Designing a minibinder against Rsd

The target is Regulator of RNA polymerase sigma(70) subunit Rsd, from Alteromonadales.

Target sequence: MLSRNQEAKQRWGGQDQAIDRWLEERQLLLVQYCKLLGLPPYTENKGQLPSLENIHEFCETLVDYVSAGHFELYDRISEQAQSIDPKSKQVAEQVYPLIAVTTEAALKFNDTYGDAESDEQLKHFDADLSAVGEAIEARLELEDKLLQLLSHGELIEENTL

Starting binder sequence: MSEREELIERLRNLVREGIMAGEPREAIPLMVEIIEKVAENEELLKEVREQYKKYKNNPTKKTYKETFMTLKDAVFEIRREERKRRQ

The predicted pose of the binder on its target:
Amino acid sequence: MLSRNQEAKQRWGGQDQAIDRWLEERQLLLVQYCKLLGLPPYTENKGQLPSLENIHEFCETLVDYVSAGHFELYDRISEQAQSIDPKSKQVAEQVYPLIAVTTEAALKFNDTYGDAESDEQLKHFDADLSAVGEAIEARLELEDKLLQLLSHGELIEENTL
Amino acid sequence: MSEREELIERLRNLVREGIMAGEPREAIPLMVEIIEKVAENEELLKEVREQYKKYKNNPTKKTYKETFMTLKDAVFEIRREERKRRQ
Repeated sequence: MLSRNQEAKQRWGGQDQAIDRWLEERQLLLVQYCKLLGLPPYTENKGQLPSLENIHEFCETLVDYVSAGHFELYDRISEQAQSIDPKSKQVAEQVYPLIAVTTEAALKFNDTYGDAESDEQLKHFDADLSAVGEAIEARLELEDKLLQLLSHGELIEENTL
Repeated sequence: MSEREELIERLRNLVREGIMAGEPREAIPLMVEIIEKVAENEELLKEVREQYKKYKNNPTKKTYKETFMTLKDAVFEIRREERKRRQ
């Protein structure tokens, strides 16, 4: 997931302020996820229950990510799809329902862990963290398709792809 | 469940609905009303009132989104304060 976002930053970064904000928020989410899993550079956390503070912080970042940073970009894709590019409309119509499924998964994770107050509420945390990680990965793939529409909104114009 | 706890749960549900349902503009004044009842942080209330005034003065898709995000952040702060009260 982090390497995918680094590739997206290399491909689309620096071209649009809203895309840059999107990719930076994605990076923050992925760093916090890796911290909870004990992935490098947070290897010392591996095999330990994370602190409630780190769990709450991840939940807030997760909800922020799925709720906010993309309204401007979704609006631009919708405008592009309606007025210029019927292929963009088809892609958006296929992608948005699948993104909504990942949004629901994120909100369910937050419902369980966003107000957790004790380690007993973390009984299933490892499995639930893995499941929300799969939803995040699926969402990143779907969002990259949308990023392609924004930066290569001229797929029909034949200048690149 | 106390009236305060019920109101905070309503706020949580309104946030979830706003994320899933796009742009339910009727939720904005309801969320503000509930936040006015439960928020104990005056700085938070000031921010909510200022942003809600901007929305009322110019209710566009952009100001809706800015206002919803402000209200969502306020709800997170209220929930964080409620967790501290239980400790």

Every structure here is a computed model of target and binder, and every outcome is predicted from those models, not measured.

1. Problem: What follows from changing R to D at position 16, in the binder's first helix? Solution: Predicted affinity stays about the same, and the starting sequence remains the working design. D16 still lies against target L107, but the salt bridge to target D111 gives way to a meeting of like charges. Binder R12 also loses its bridge to target D115, so these pairings seem to contribute little.

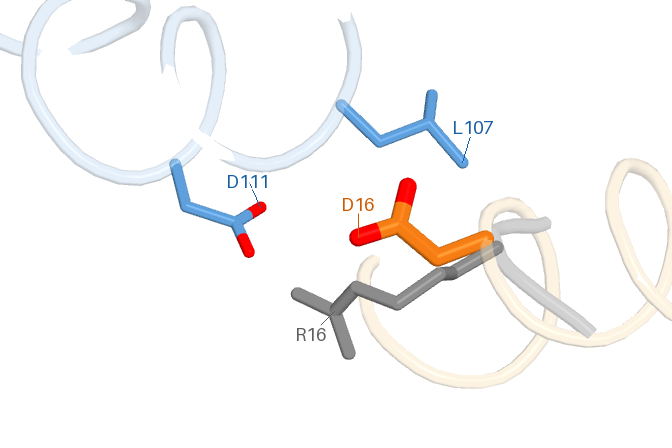
R to D at binder position 16 beside target L107 and D111, with the old side chain gray, the new one orange and target residues blue. Dashes in these pictures mark polar contacts in a single prediction; only those that persist from model to model count as bonds in the text.

2. Problem: How does the binder fare with V to A at position 48, in helix 3, and F to H at position 76, in helix 4? Solution: It ranks far better, and both mutations enter the working design. Position 48 has no lasting contact with the target before or after. H76 keeps the phenylalanine's packing against target E60 and V63 and adds a hydrogen bond to target D64, so a polar ring plausibly suits this acidic patch. Binder M69 also gains contact with target F71, and binder K72 with target S67.

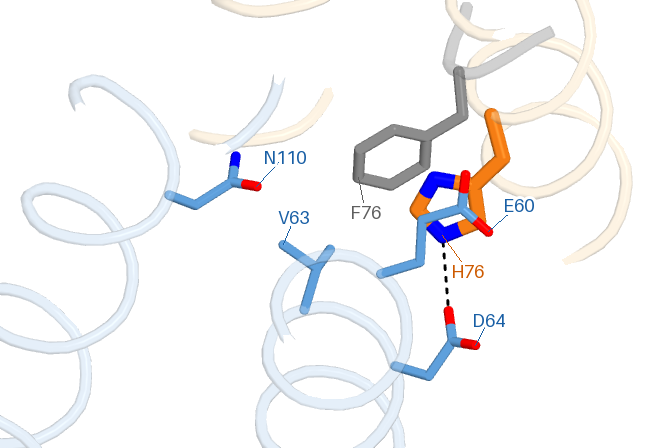
F to H at binder position 76, with target E60, V63, D64 and N110.

3. Problem: What if the binder keeps A48 but reverts H to F at position 76? Solution: Predicted affinity falls, so H76 stays. The phenylalanine still meets target E60 and V63 but cannot hydrogen bond to D64, and binder M69 and R86 lose their packing against target F71 and E117, respectively. This design isolates a benefit from histidine, probably through that hydrogen bond, while leaving open whether A48 also helps.

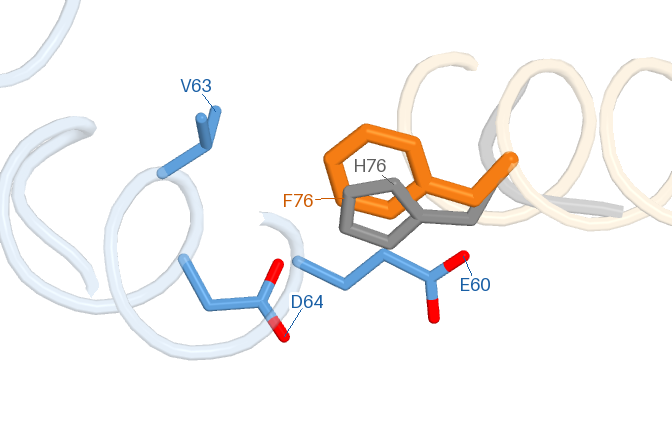
H to F at binder position 76, with target E60, V63 and D64.

4. Problem: What comes of G to V at position 22, in a binder loop, together with F to Y at position 68, in helix 4? Solution: The design ranks about level, and neither mutation is kept. V22 gives up glycine's marginal contact with target F71, while Y68 preserves aromatic packing against that ring. Other changes may offset each other: binder I19 gains target H70 and F71, binder M20 loses target E104, and binder K65 switches its salt bridge from target D75 to E72.

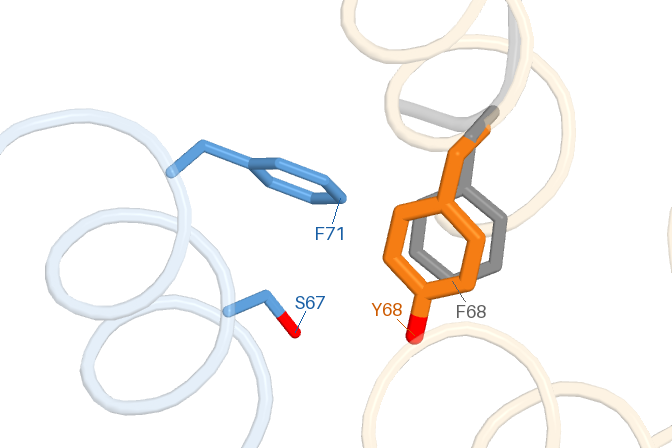
F to Y at binder position 68, with target S67 and F71.

5. Problem: In the binder's first helix, what does I to M at position 19 do? Solution: It makes a far poorer predicted binder, and I19 stays. Isoleucine rests against target L107, and methionine reaches V63, V66 and S67 as well, so the contacts do not explain the drop. One possibility is that the branched, less flexible isoleucine fits this hydrophobic spot with less strain.

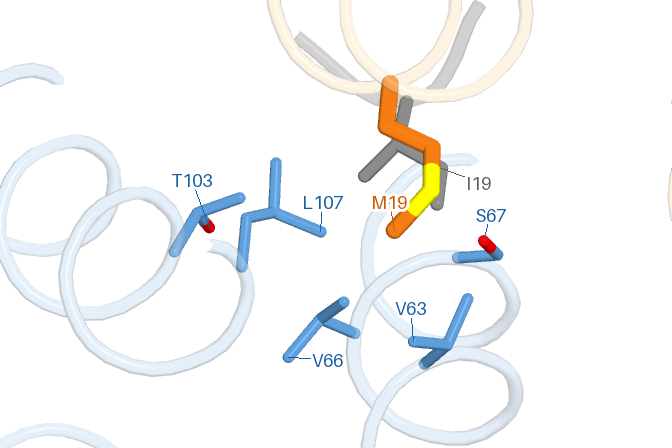
I to M at binder position 19, with target V63, V66, S67, T103 and L107.

6. Problem: Near the end of binder helix 4, what is the effect of R to H at position 83? Solution: Predicted affinity falls sharply, and the mutation is dropped. R83 forms salt bridges with target E60 and D115 and hydrogen bonds with target H56 and the backbone of G114. The variant cannot be placed reliably on the target, so its contacts are unknown. A shorter, mostly neutral histidine probably cannot span this network.

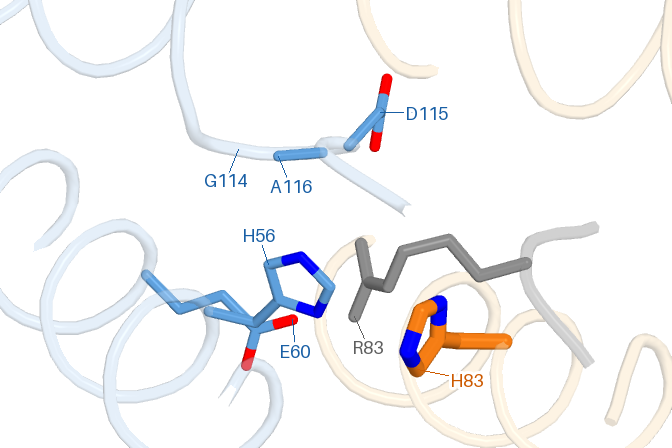
R to H at binder position 83, with target H56, E60, G114 and D115.

7. Problem: Where does a binder with V to A at position 15, in helix 1, and D to N at position 73, in helix 4, rank? Solution: It ranks far worse, leaving the working design unchanged. N73 removes a like-charge pairing with target D64 and only grazes that residue. A15 loses valine's faint contact with target V63, and binder M69 parts from target F71. The smaller alanine may loosen local packing, but neither mutation can be blamed individually.

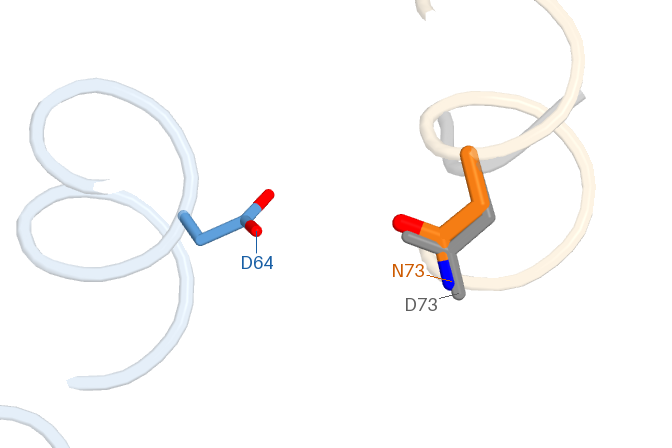
D to N at binder position 73, with target D64.

8. Problem: What happens when binder helix 4 takes K to H at position 72 and H to R at position 76? Solution: The result is a much poorer predicted binder and is set aside. In the working design, K72 and H76 converge on target D64, through a salt bridge and a hydrogen bond respectively. The variant's model is too uncertain to show new contacts. Moving the positive charge one helical turn may spoil that arrangement, though either mutation could be responsible.

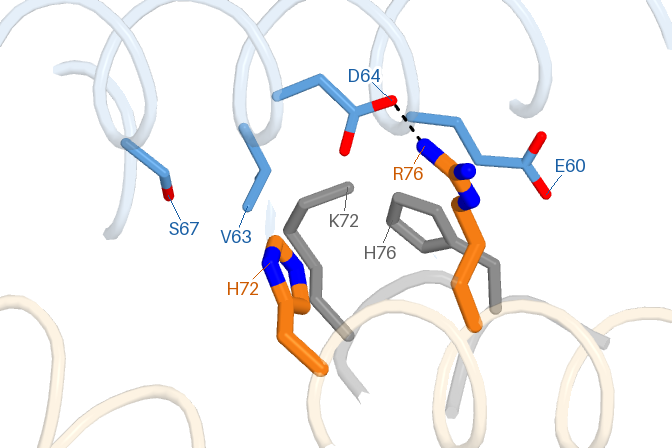
K to H at binder position 72 and H to R at position 76, with target E60, V63, D64 and S67.

9. Problem: How about D to E at position 73 and R to Y at position 79, on the same binder helix? Solution: Predicted affinity drops steeply, and neither is carried forward. No dependable binding arrangement emerges. Glutamate retains the negative charge that sits near target D64 in the working design, while tyrosine cannot reproduce the salt bridge from R79 to target D115. Losing that bridge is a plausible cause, but this pair does not isolate it.

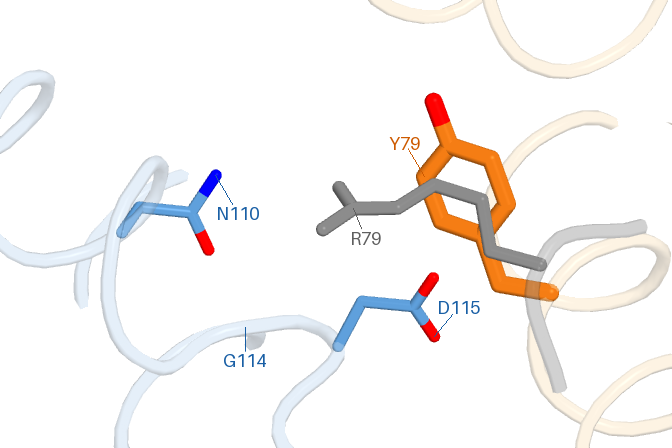
R to Y at binder position 79, with target N110, G114 and D115.

10. Problem: What does G to N at position 22 do in the binder's loop? Solution: The ranking hardly moves, and G22 stays. Like the earlier valine, asparagine makes no steady contact with the target, whereas glycine brushes target F71. The position appears to tolerate both nonpolar and polar side chains, perhaps because it contributes so little to the interface.

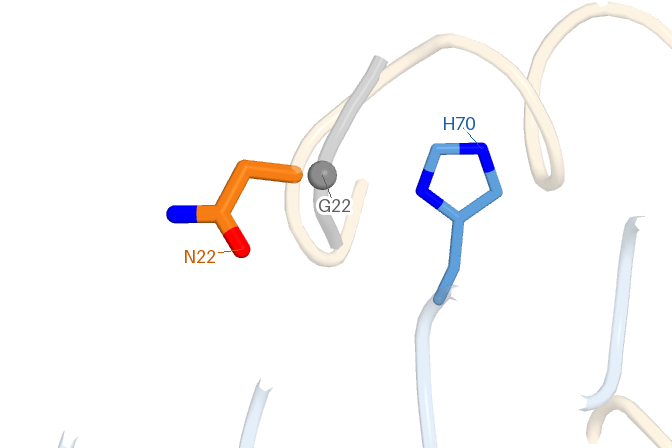
G to N at binder position 22, with target H70.

11. Problem: What results from K to P at position 65 with F to M at position 68, both in binder helix 4? Solution: This design ranks worse and is not kept. P65 still touches target F71 but loses lysine's hydrogen bond to that residue's backbone and its salt bridge to target D75. Binder M68 and M69 no longer hold target F71, and binder K72 loses its bridge to target D64. New packing by binder R16 and E23 apparently does not compensate. Proline may distort the helix, although its effect cannot be separated from losing the ring at 68.

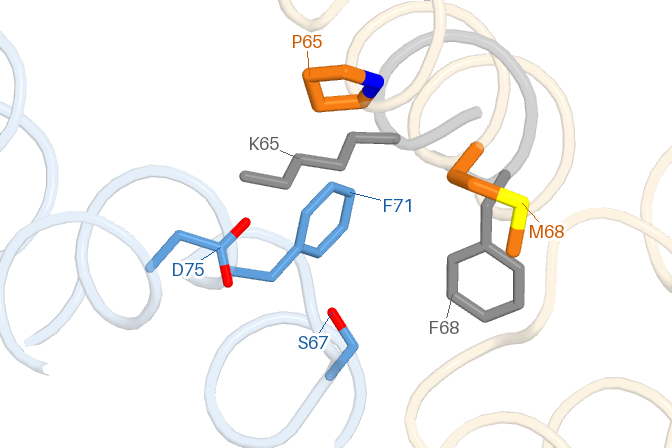
K to P at binder position 65 and F to M at position 68, with target S67, F71 and D75.

12. Problem: How does the binder respond to R to L at position 79 alone? Solution: Its predicted affinity falls a long way, so R79 remains. The complex cannot be modelled with confidence, but leucine has neither a charge nor a polar group to offer target D115. This single mutation supports the inference that arginine's salt bridge matters here.

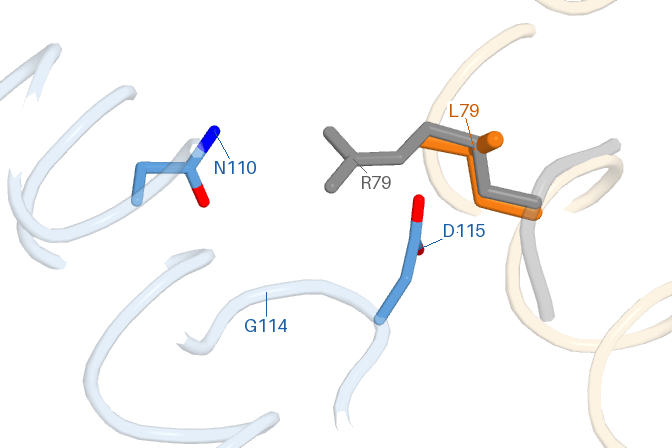
R to L at binder position 79, with target N110, G114 and D115.

13. Problem: At the binder's C-terminal end, what follows from R to K at position 83 and R to Y at position 86? Solution: The design ranks far worse, and both arginines stay. Its placement on the target is unreliable. Tyrosine cannot replace the salt bridge from R86 to target E117. Lysine keeps the charge at 83 but lacks the broad guanidinium group that probably lets arginine join target H56, E60, G114 and D115. Either loss could account for the result.

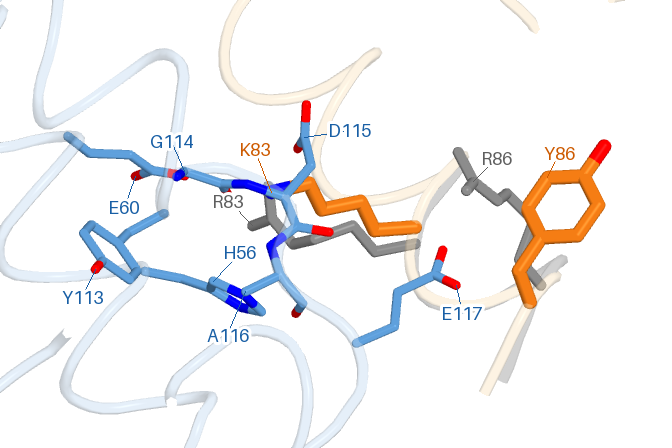
R to K at binder position 83 and R to Y at position 86, laid onto the working design's pose, with target H56, E60, G114, D115 and E117.

14. Problem: What if binder helix 4 carries K to Y at position 65 and R to H at position 79? Solution: It is a poorer predicted binder, and the working design stands. Y65 leans on target F71 without lysine's backbone hydrogen bond or its bridge to target D75. H79 trades the salt bridge to target D115 for a hydrogen bond and packing. Binder R12 also loses its bridge to target D111, and binder M69 its contact with target F71. Retaining a bond to D115 may explain why the fall is milder than in the designs with L79 or Y79.

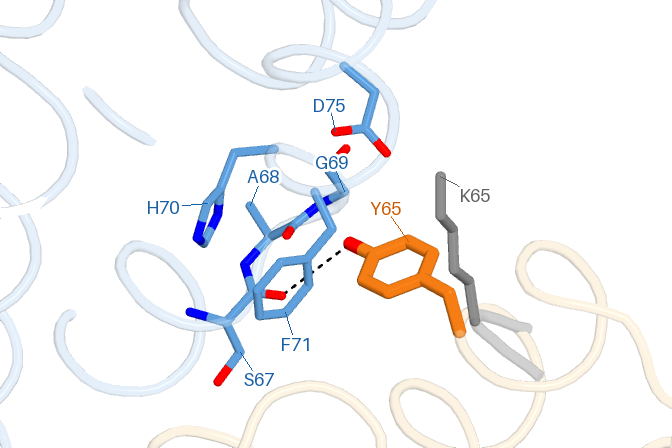
K to Y at binder position 65, with target S67, H70, F71 and D75.

15. Problem: Back in binder helix 1, what does R to L at position 12 do? Solution: Predicted affinity is essentially unchanged, and R12 is retained. Leucine only skims target D115, giving up salt bridges to target D111 and D115 and hydrogen bonds to the backbone of N110 and D111. Those bonds may be worth little, or new contacts may compensate: binder R79 reaches target N110 and G114, and binder K72 reaches target V63.

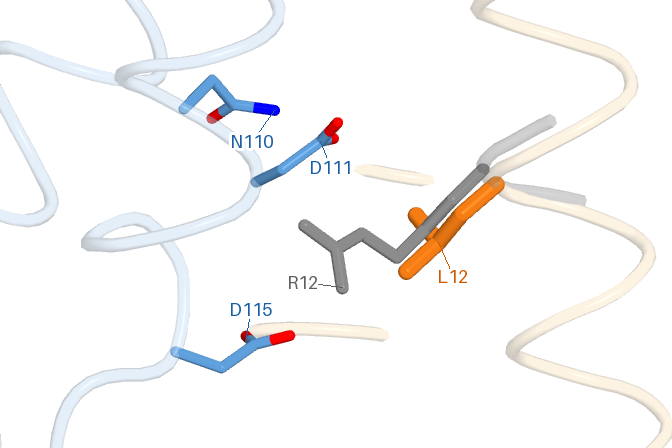
R to L at binder position 12, with target N110, D111 and D115.

16. Problem: What comes of E to D at position 23, in the loop after binder helix 1? Solution: Predicted affinity rises, and the mutation joins the working design. E23 has no stable target contact, and D23 only just reaches target F71. However, binder P24 now settles against that ring, and binder K72 against target V63. The shorter side chain may act indirectly, letting the loop sit closer while keeping its charge.

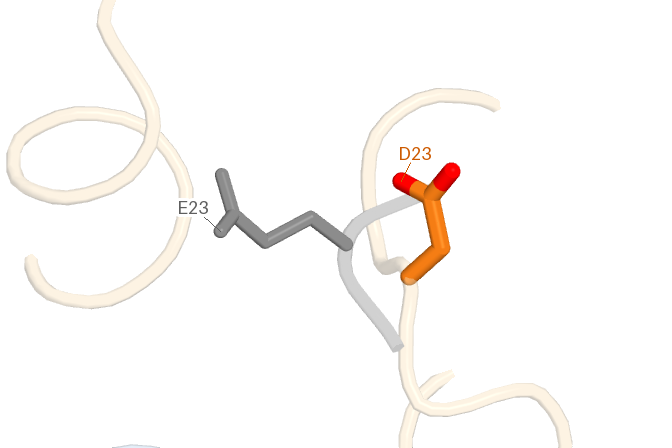
E to D at binder position 23, with no target residue near enough to be drawn.

The best design overall carries E to D at position 23, V to A at position 48 and F to H at position 76. It ranks far better than the start, and its interface is predicted with confidence.

Final binder sequence: MSEREELIERLRNLVREGIMAGDPREAIPLMVEIIEKVAENEELLKEAREQYKKYKNNPTKKTYKETFMTLKDAVHEIRREERKRRQ

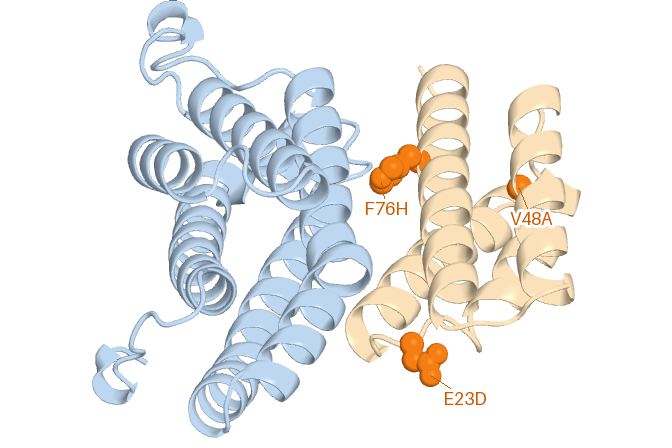
The whole final complex, with the target pale blue, the binder pale orange and the side chains that differ from the start as orange spheres.

The predictions favor a binder that lays basic and polar side chains along Rsd's acidic surface. The clearest cases are on binder helix 4: histidine at 76 to hydrogen bond with target D64, arginine at 79 to pair with target D115, and arginine at 83 to link target H56, E60, G114 and D115. Binder K65, K72 and R86 bridge to target D75, D64 and E117, respectively, and seem worth keeping, though each is changed only alongside another mutation.

For the hydrophobic patches, the models favor isoleucine at binder position 19 against target L107, and aspartate at 23, with binder P24, F68 and M69 gathered around target F71. Binder positions 12, 16 and 22 tolerate the replacements tried, as does 68 when it stays aromatic.

The predictions argue against replacing the arginines at 79 and 83, putting phenylalanine at 76 or methionine at 19, and, less certainly, placing proline in helix 4. Extra contacts alone do not ensure higher predicted affinity: each side chain has to suit its patch of the target in shape and chemistry.